Student: What surface does this minibinder cover on its target, a SnoaL-like domain-containing protein from Actinomycetes?

The target is MHMSTTTDHPARLAGQASREAASGRRKDEWLALFADDACVEDPVGPSHFDPEGKGHRGLEAISRFYDMTIATTESLEFLITDSLVCGNENVTIGTIRSVVGGAQIDAEGVIIYRVNEEGKIASLRAFWEVERAMKTVRTL

The starting binder is GLIRIGAKGISVLLDEIGKILKLKDEVPKVDVEAFEKKIKEVEKDPKKQHIAFKLYIILEAIKKEQQ

Predicted structure:
């Protein structure tokens, strides 16, 4: 049985490109990775970023998500411990580390990227628990 | 210093508190209960919930510094 450890799978490449563009605050490059009707959920479910938990669907909504979150961080790092590919999805395991207002917060969890046939991200779903992340908060 | 609060003032508050936390060894004493009350007022506006979340992060950092 061949494990999904190959580095060239479109879903893994899309996830990596997404994290690199977000960390570098390259908004146009980041948006270009998404299909026109893509959905971003971060975190999945109702949250301060998505009160109804329906996701940020379409490039206009995804652009607003970027402006509300990524654009407002002083720094953004992805501390990845593992990456799996199943079907057209990449499951990334690790921590999203953000610095906001001089405070660091770690969102430990999972990010799942699903790509379409053109290799564009059709779905980005970040699984992390707000209460758990809030416990990690500290000043730098 | 006196912190001014309004729609644009909340964004400025985030920036000012962040600069203080980043650049100083000690955080100014803050009335945590009053700060949290103001965050809950901001949180009532669905368009400002993401701002409220950032303020909760900063409040948590302040609370830990004051322990």
């Amino acid at each position: 049985m061949h494990m999904s450890t190959t580095t060239d799978h479109p879903a893994r490449l899309a996830g990596q490109a997404s994290r690199e563009a977000a960390s570098g605050r390259r908004k146009d490059e980041w948006l270009a990775l998404f299909a026109d009707d893509a959905c971003v959920e971060d975190p999945v479910g109702p949250s301060h970023f998505d009160p109804e938990g329906k996701g940020h669907r379409g490039l206009e909504a995804i652009s607003r998500f970027y402006d509300m979150t990524i654009a407002t961080t002083e720094s953004l790092e992805f501390l990845i411990t593992d990456s799996l590919v199943c079907g057209n999805e990449n499951v990334t395991i690790g921590t999203i580390r953000s610095v906001v207002g001089g405070a660091q917060i770690d969102a430990e969890g999972v990010i799942i990227y699903r790509v379409n046939e053109e290799g564009k991200i059709a779905s980005l779903r970040a699984f992390w628990e707000v209460e758990r992340a809030m416990k990690t908060v500290r000043t730098l | 210093g006196l912190i001014r609060i309004g729609a644009k003032g909340i964004s400025v508050l985030l920036d000012e508190i962040g600069k203080i936390l980043k650049l100083k060894d000690e955080v100014p004493k803050v009335d945590v209960e009053a700060f949290e009350k103001k965050i809950k007022e901001v949180e009532k506006d669905p368009k400002k919930q993401h701002i409220a979340f950032k303020l909760y992060i900063i409040l948590e950092a302040i609370k830990k510094e004051q322990q």

Tutor: The binder's second helix lies across target H48, F49 and M68, past V100, I105 and W128, and on to M134, V137 and T139. The complexes we discuss are models, and every binding outcome is predicted from them rather than measured. Each step mutates the best binder so far, the template.

Student: Do Q49R and K54Y give better affinity than the starting template?

Tutor: Yes, better predicted affinity, and both are kept. On the second helix, R49 lies against target H48 and P51, as glutamine did. Y54 gives up lysine's hydrogen bond to target T72, but keeps the one to the M68 backbone and adds contact with F49. An aromatic ring plausibly suits this greasy patch, though the mutations share the credit.

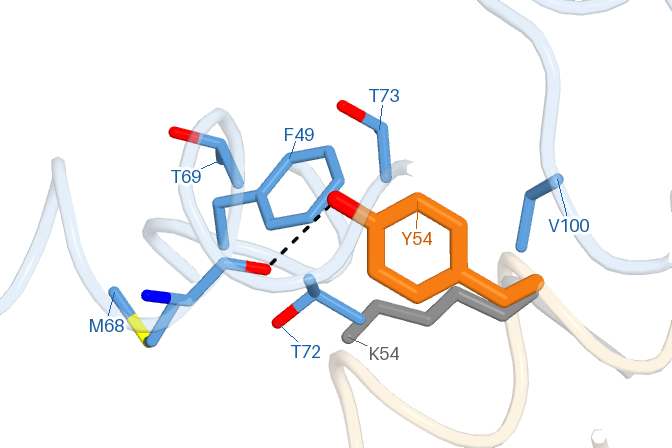
K54Y near target F49, M68, T72 and V100, with the old side chain gray, the new one orange and target residues blue. The close-ups each come from a single predicted structure, whose polar contacts are dashed; a bond that most other predictions lack is treated as absent in the text.

Student: Are S11D and I57V favourable or unfavourable?

Tutor: Favourable in the model, so both join the template. Strand position 11 has no lasting target contact either way. V57 meets target V100, I105, M134 and V137, just as isoleucine did, while binder Y54 gains T69 and loses its M68 hydrogen bond. The smaller side chain may let the helix settle more comfortably.

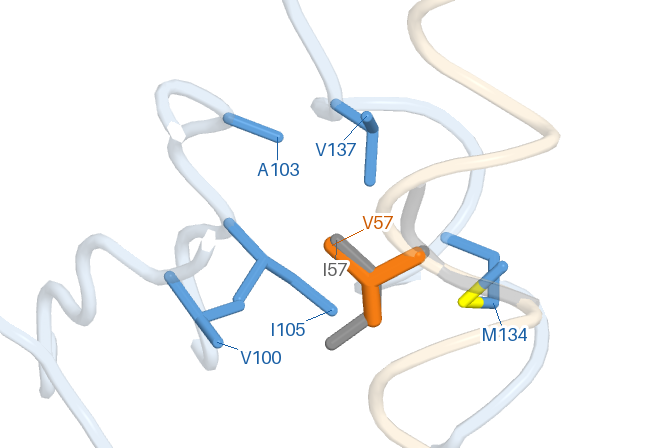
I57V among target V100, I105, M134 and V137.

Student: Are I3V and G6E likely to harm binding?

Tutor: No, they are predicted to be neutral, and the template stays. Both sit in the binder's first strand, without steady target contact before or after.

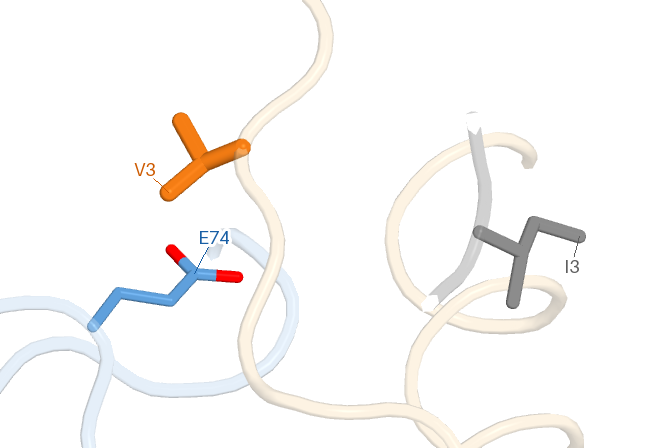
I3V near target E74, with the old binder laid onto the new pose.

Student: Would a V27A, A61F variant bind better or worse than the template?

Tutor: Worse, by prediction. Loop position 27 stays off the interface. On the second helix, A61 only grazed the target, whereas F61 presses on A103 and T139. Binder E65 loses its hold on T139, so the ring may crowd that end.

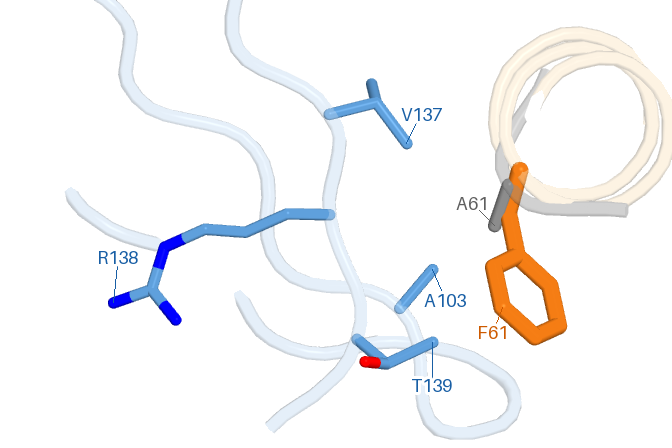
A61F beside target A103, V137 and T139.

Student: Is binding lost with E43D and R49E?

Tutor: Yes, predicted binding declines sharply, and no reliable complex emerges. In the template, first-helix E43 hydrogen-bonds to target H48, and R49 rests against H48 and P51. Aspartate may be too short for that bond, or the charge reversal at 49 may be unwelcome.

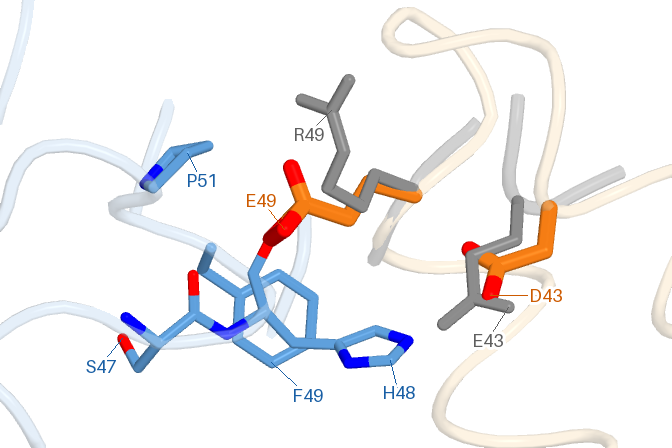
R49E and E43D near target H48, F49 and P51.

Student: Do L14M and E65D improve affinity?

Tutor: No, computed affinity is about equal, so neither is kept. Strand position 14 loses only a glancing contact with target G101. D65, late in the second helix, still hydrogen-bonds to target T139, so the shorter acid seems to suffice.

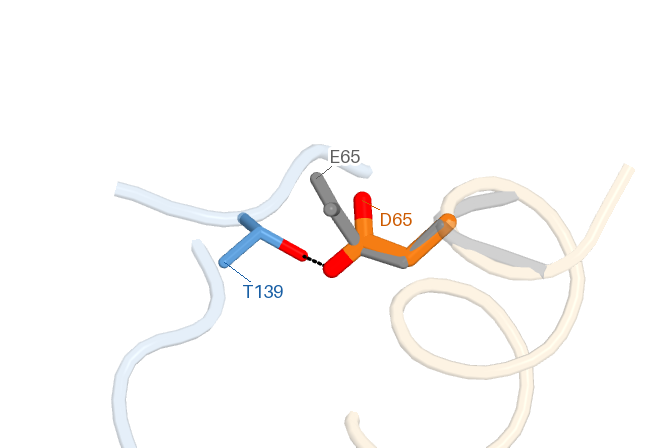
E65D beside target T139.

Student: Are L14I and V57Q favourable?

Tutor: Strongly unfavourable in the prediction, with no trustworthy pose. L14 was peripheral, but V57 sat among hydrophobic target V100, I105, M134 and V137. Burying a longer, polar amide there is the likelier problem.

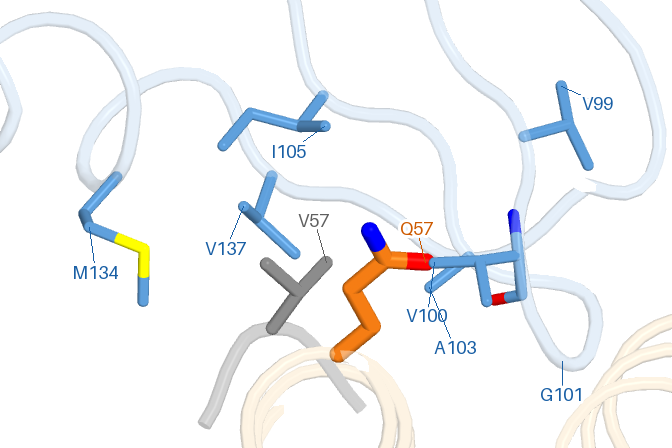
V57Q among target V100, I105, M134 and V137, with the variant laid onto the earlier pose.

Student: Are H50W and Y54L likely to be harmful?

Tutor: Yes, the model expects a large loss. W50, early in the second helix, keeps histidine's contacts with target F49 and M68 and adds a backbone hydrogen bond to H48. But where Y54 spanned target F49, T69, T72, T73 and V100, leucine reaches only T72. That lost coverage may explain the drop, though tryptophan's bulk could contribute.

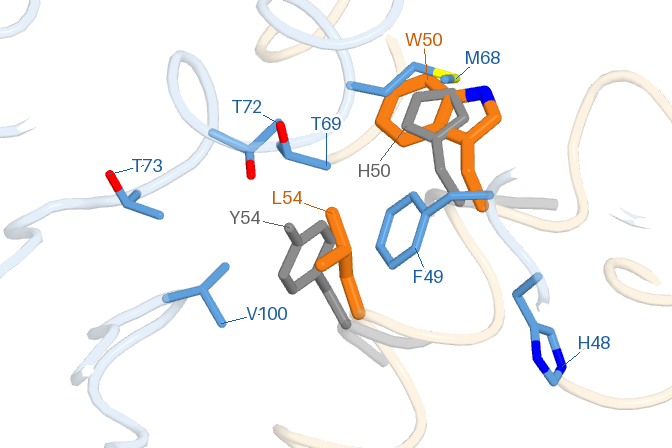
Y54L and H50W near target H48, F49, M68, T72 and V100.

Student: Would D11L with F53L bind better or worse?

Tutor: Far worse, as modelled, and the pose becomes uncertain. D11 had no steady contact, while F53, on the second helix, nestled against target H48, F49 and W128. Leucine is hydrophobic but probably cannot replace a flat ring among those aromatics.

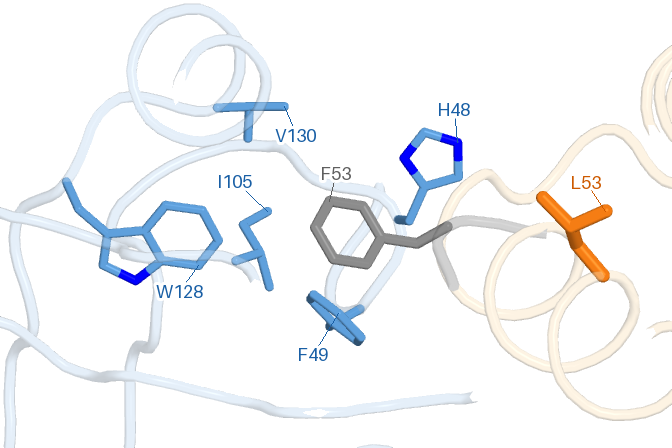
F53L near target H48, F49 and W128, with the variant laid onto the earlier pose.

Student: Is binding lost with Y54K and E65L?

Tutor: Yes, it is predicted to decline. Lysine at 54 retains only target T72 from tyrosine's broad footprint. L65 still touches target T139 but cannot hydrogen-bond to it. Either could cost something, though the result fits a preference for tyrosine at 54.

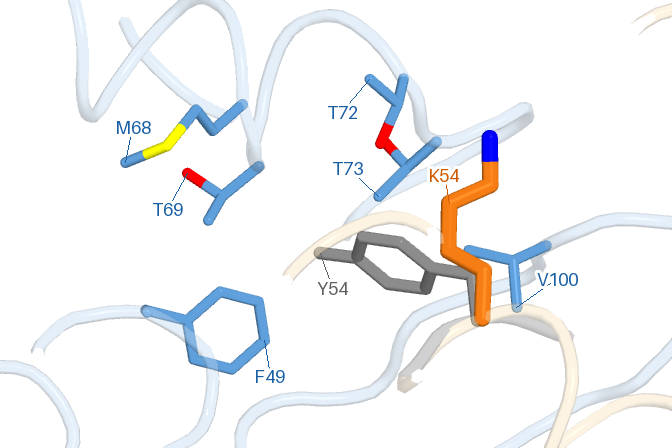
Y54K near target F49, T69, T72 and V100.

Student: Do L21K and E60I give better affinity?

Tutor: No, about equal in the model, and the template stands. Strand position 21 loses a faint touch on target G101. I60, on the second helix, meets target M134 and V137 as glutamate did, so hydrophobicity there brings no evident gain.

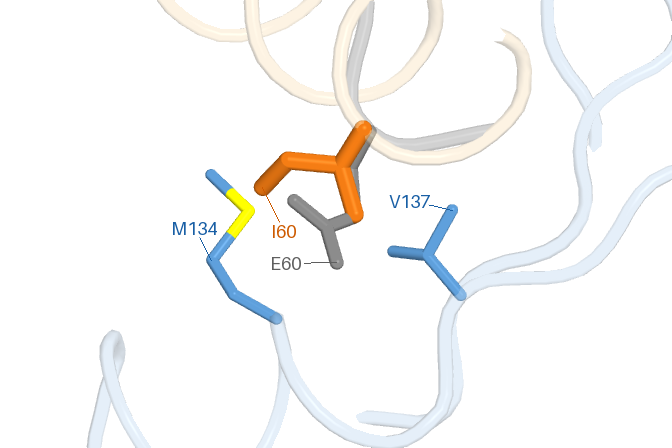
E60I against target M134 and V137.

Student: Are F53R and E65Q favourable or unfavourable?

Tutor: Very unfavourable by prediction, with no dependable complex. Glutamine could in principle preserve the hydrogen bond to target T139. I suspect arginine more, since it replaces the ring beside target H48, F49 and W128 with a flexible, charged chain.

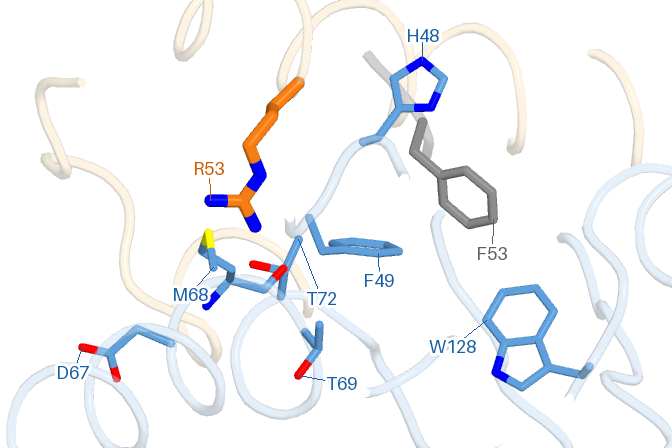
F53R near target H48, F49 and W128, with the variant laid onto the earlier pose.

Student: Are L21E and E60Q likely to do harm?

Tutor: No, they look neutral in the model and are not kept. E21 is clear of target G101. Q60 holds V137 but lets go of M134, which binder F53 now touches, perhaps compensating.

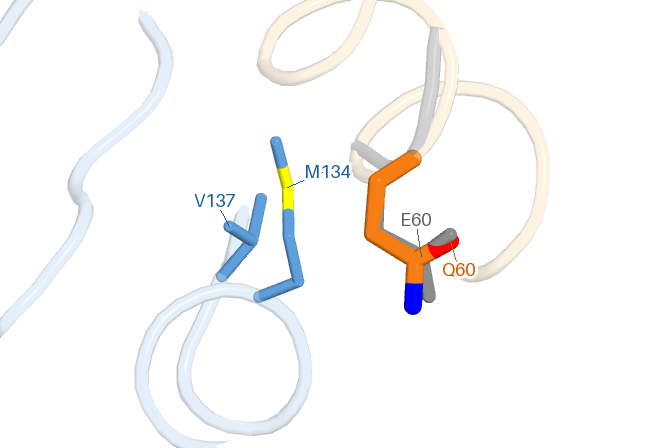
E60Q beside target M134 and V137.

Student: Would H50R with I58L bind better or worse?

Tutor: Worse; computed binding drops. R50 touches target F49 and M68, as histidine did. Further along the helix, L58 keeps target G101 but loses isoleucine's contact with V100. That loss, or a charge beside hydrophobic residues, could be responsible.

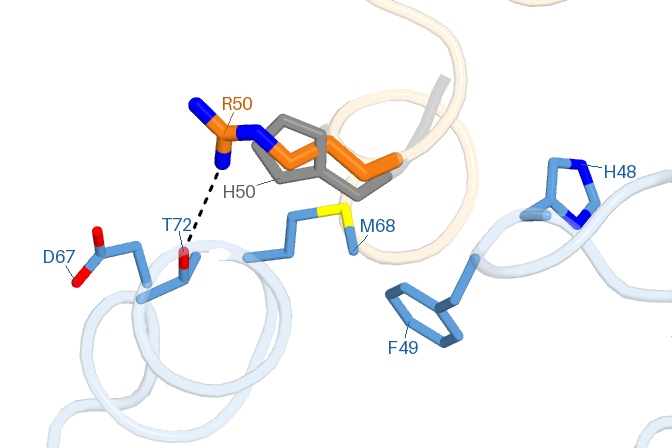
H50R near target H48, F49 and M68.

Student: Is binding lost with I17N and E60M?

Tutor: No, a large gain is predicted, and this becomes the template. I17 had no steady contact, but N17 meets target D67, and its loop neighbours K19 and I20 now reach target T72 and G101. M60 keeps V137, though not M134 in this model. The newly engaged loop seems a likely source of the gain, but this step cannot separate the mutations.

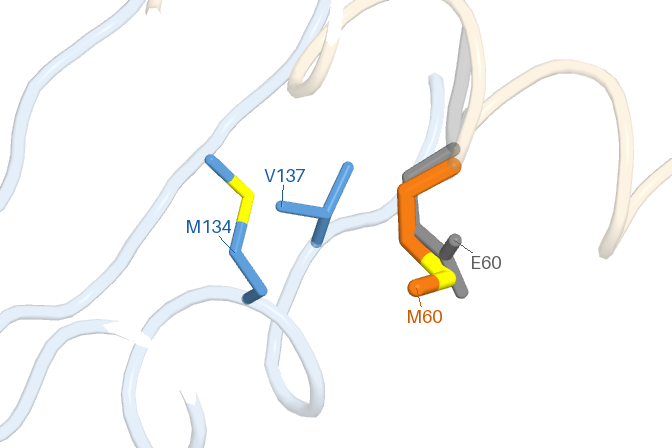
E60M beside target M134 and V137.

Student: Do F53W and A61N improve affinity?

Tutor: No, predicted affinity is about equal, so the template is unchanged. W53 keeps phenylalanine's contacts and adds target I105 and V130. N61 hydrogen-bonds to target T139, which alanine only brushed. Losses elsewhere, including binder I58 against target G101, may offset those gains. A larger aromatic at 53 appears tolerated.

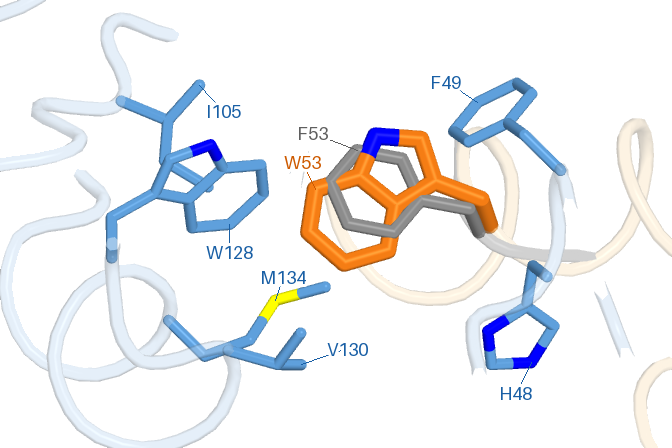
F53W among target H48, F49, I105, W128, V130 and M134.

Student: Are F53V and V57L favourable?

Tutor: Strongly unfavourable in the model, which finds no convincing pose. Valine at 53 removes the ring from target H48, F49, W128 and M134. Leucine at 57 changes the shape presented to V100, M134 and V137. Either might spoil the fit of the helix.

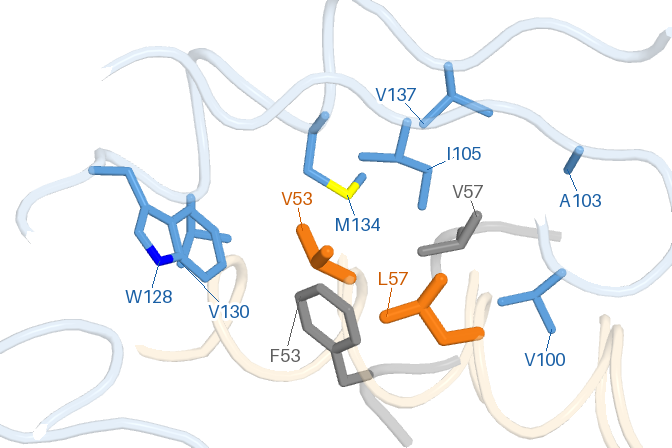
F53V and V57L near target V100, I105, W128, M134 and V137.

Student: Are K8P and E65R likely to be harmful?

Tutor: No, they are predicted to be beneficial, and both enter the template. Loop position 8 stays off the target. R65 lies against target T139 without glutamate's hydrogen bond, so that bond seems dispensable, and binder F53 gains V130. Proline might stiffen the loop, but the contacts don't clearly explain the improvement.

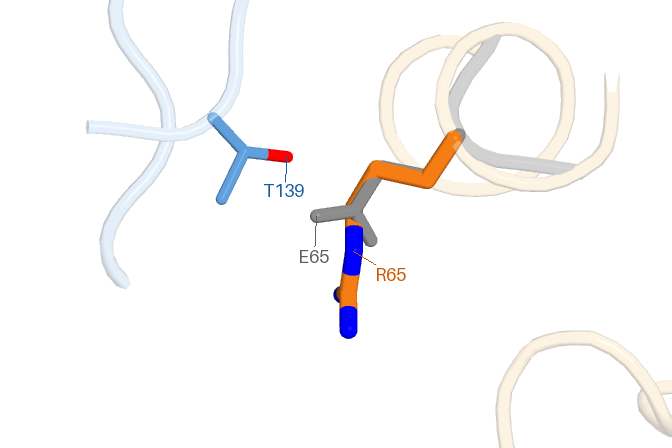
E65R beside target T139.

Student: Would N17K with M60Q bind better or worse?

Tutor: Worse, by prediction, so neither is kept. K17 adds a salt bridge to target D67, which asparagine simply touched. M60 meets both M134 and V137 in this template, but Q60 keeps only V137, and binder Y56 loses M134 too. Glutamine seemed harmless in place of glutamate, so either methionine offers something extra here or lysine suits the loop less well.

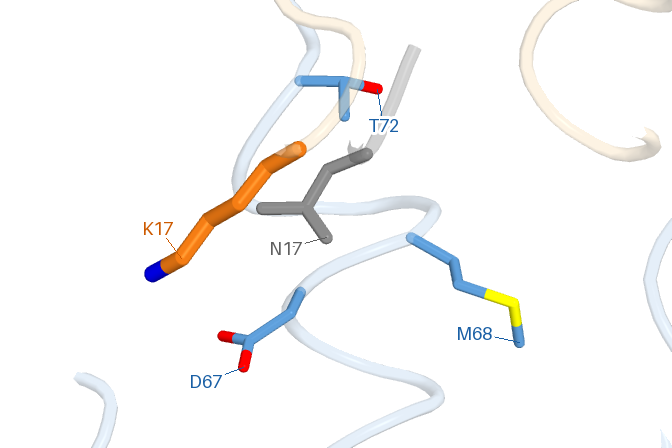
N17K near target D67, M68 and T72.

Student: Which design comes out best overall?

Tutor: The template carrying K8P, S11D, I17N, Q49R, K54Y, I57V, E60M and E65R. It is predicted to bind far better than the start, with a confidently modelled interface.

Its sequence is GLIRIGAPGIDVLLDENGKILKLKDEVPKVDVEAFEKKIKEVEKDPKKRHIAFYLYVILMAIKKRQQ

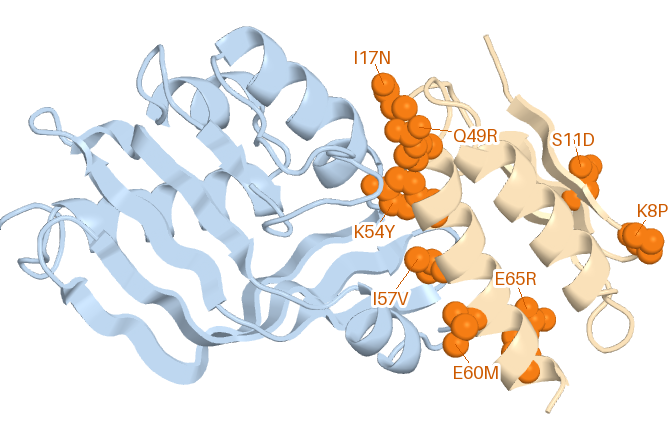
The final complex, with the target pale blue, the binder pale orange and side chains that differ from the start as orange spheres.

Student: What does this target want from a binder?

Tutor: The predictions favor a helix with a hydrophobic, aromatic centre: phenylalanine or tryptophan at 53 against target H48, F49 and W128, tyrosine at 54 across F49, T72 and V100, and a compact valine at 57 against V100, M134 and V137.

Around that centre, they favor keeping binder E43, R49 and H50 by target H48 and F49, I58 by G101, and M60 by M134 and V137, with the N17 loop reaching D67. Binder K64 hydrogen-bonds to the target backbone at K135 and V137, though it is never varied. Position 65 accepts either charge, with arginine in the best design.

They argue against non-aromatic residues at 53 or 54, glutamine or leucine at 57, a bulky ring at 61, and combining a shorter acid at 43 with an acid at 49. Since the mutations come in pairs, each preference is an inference.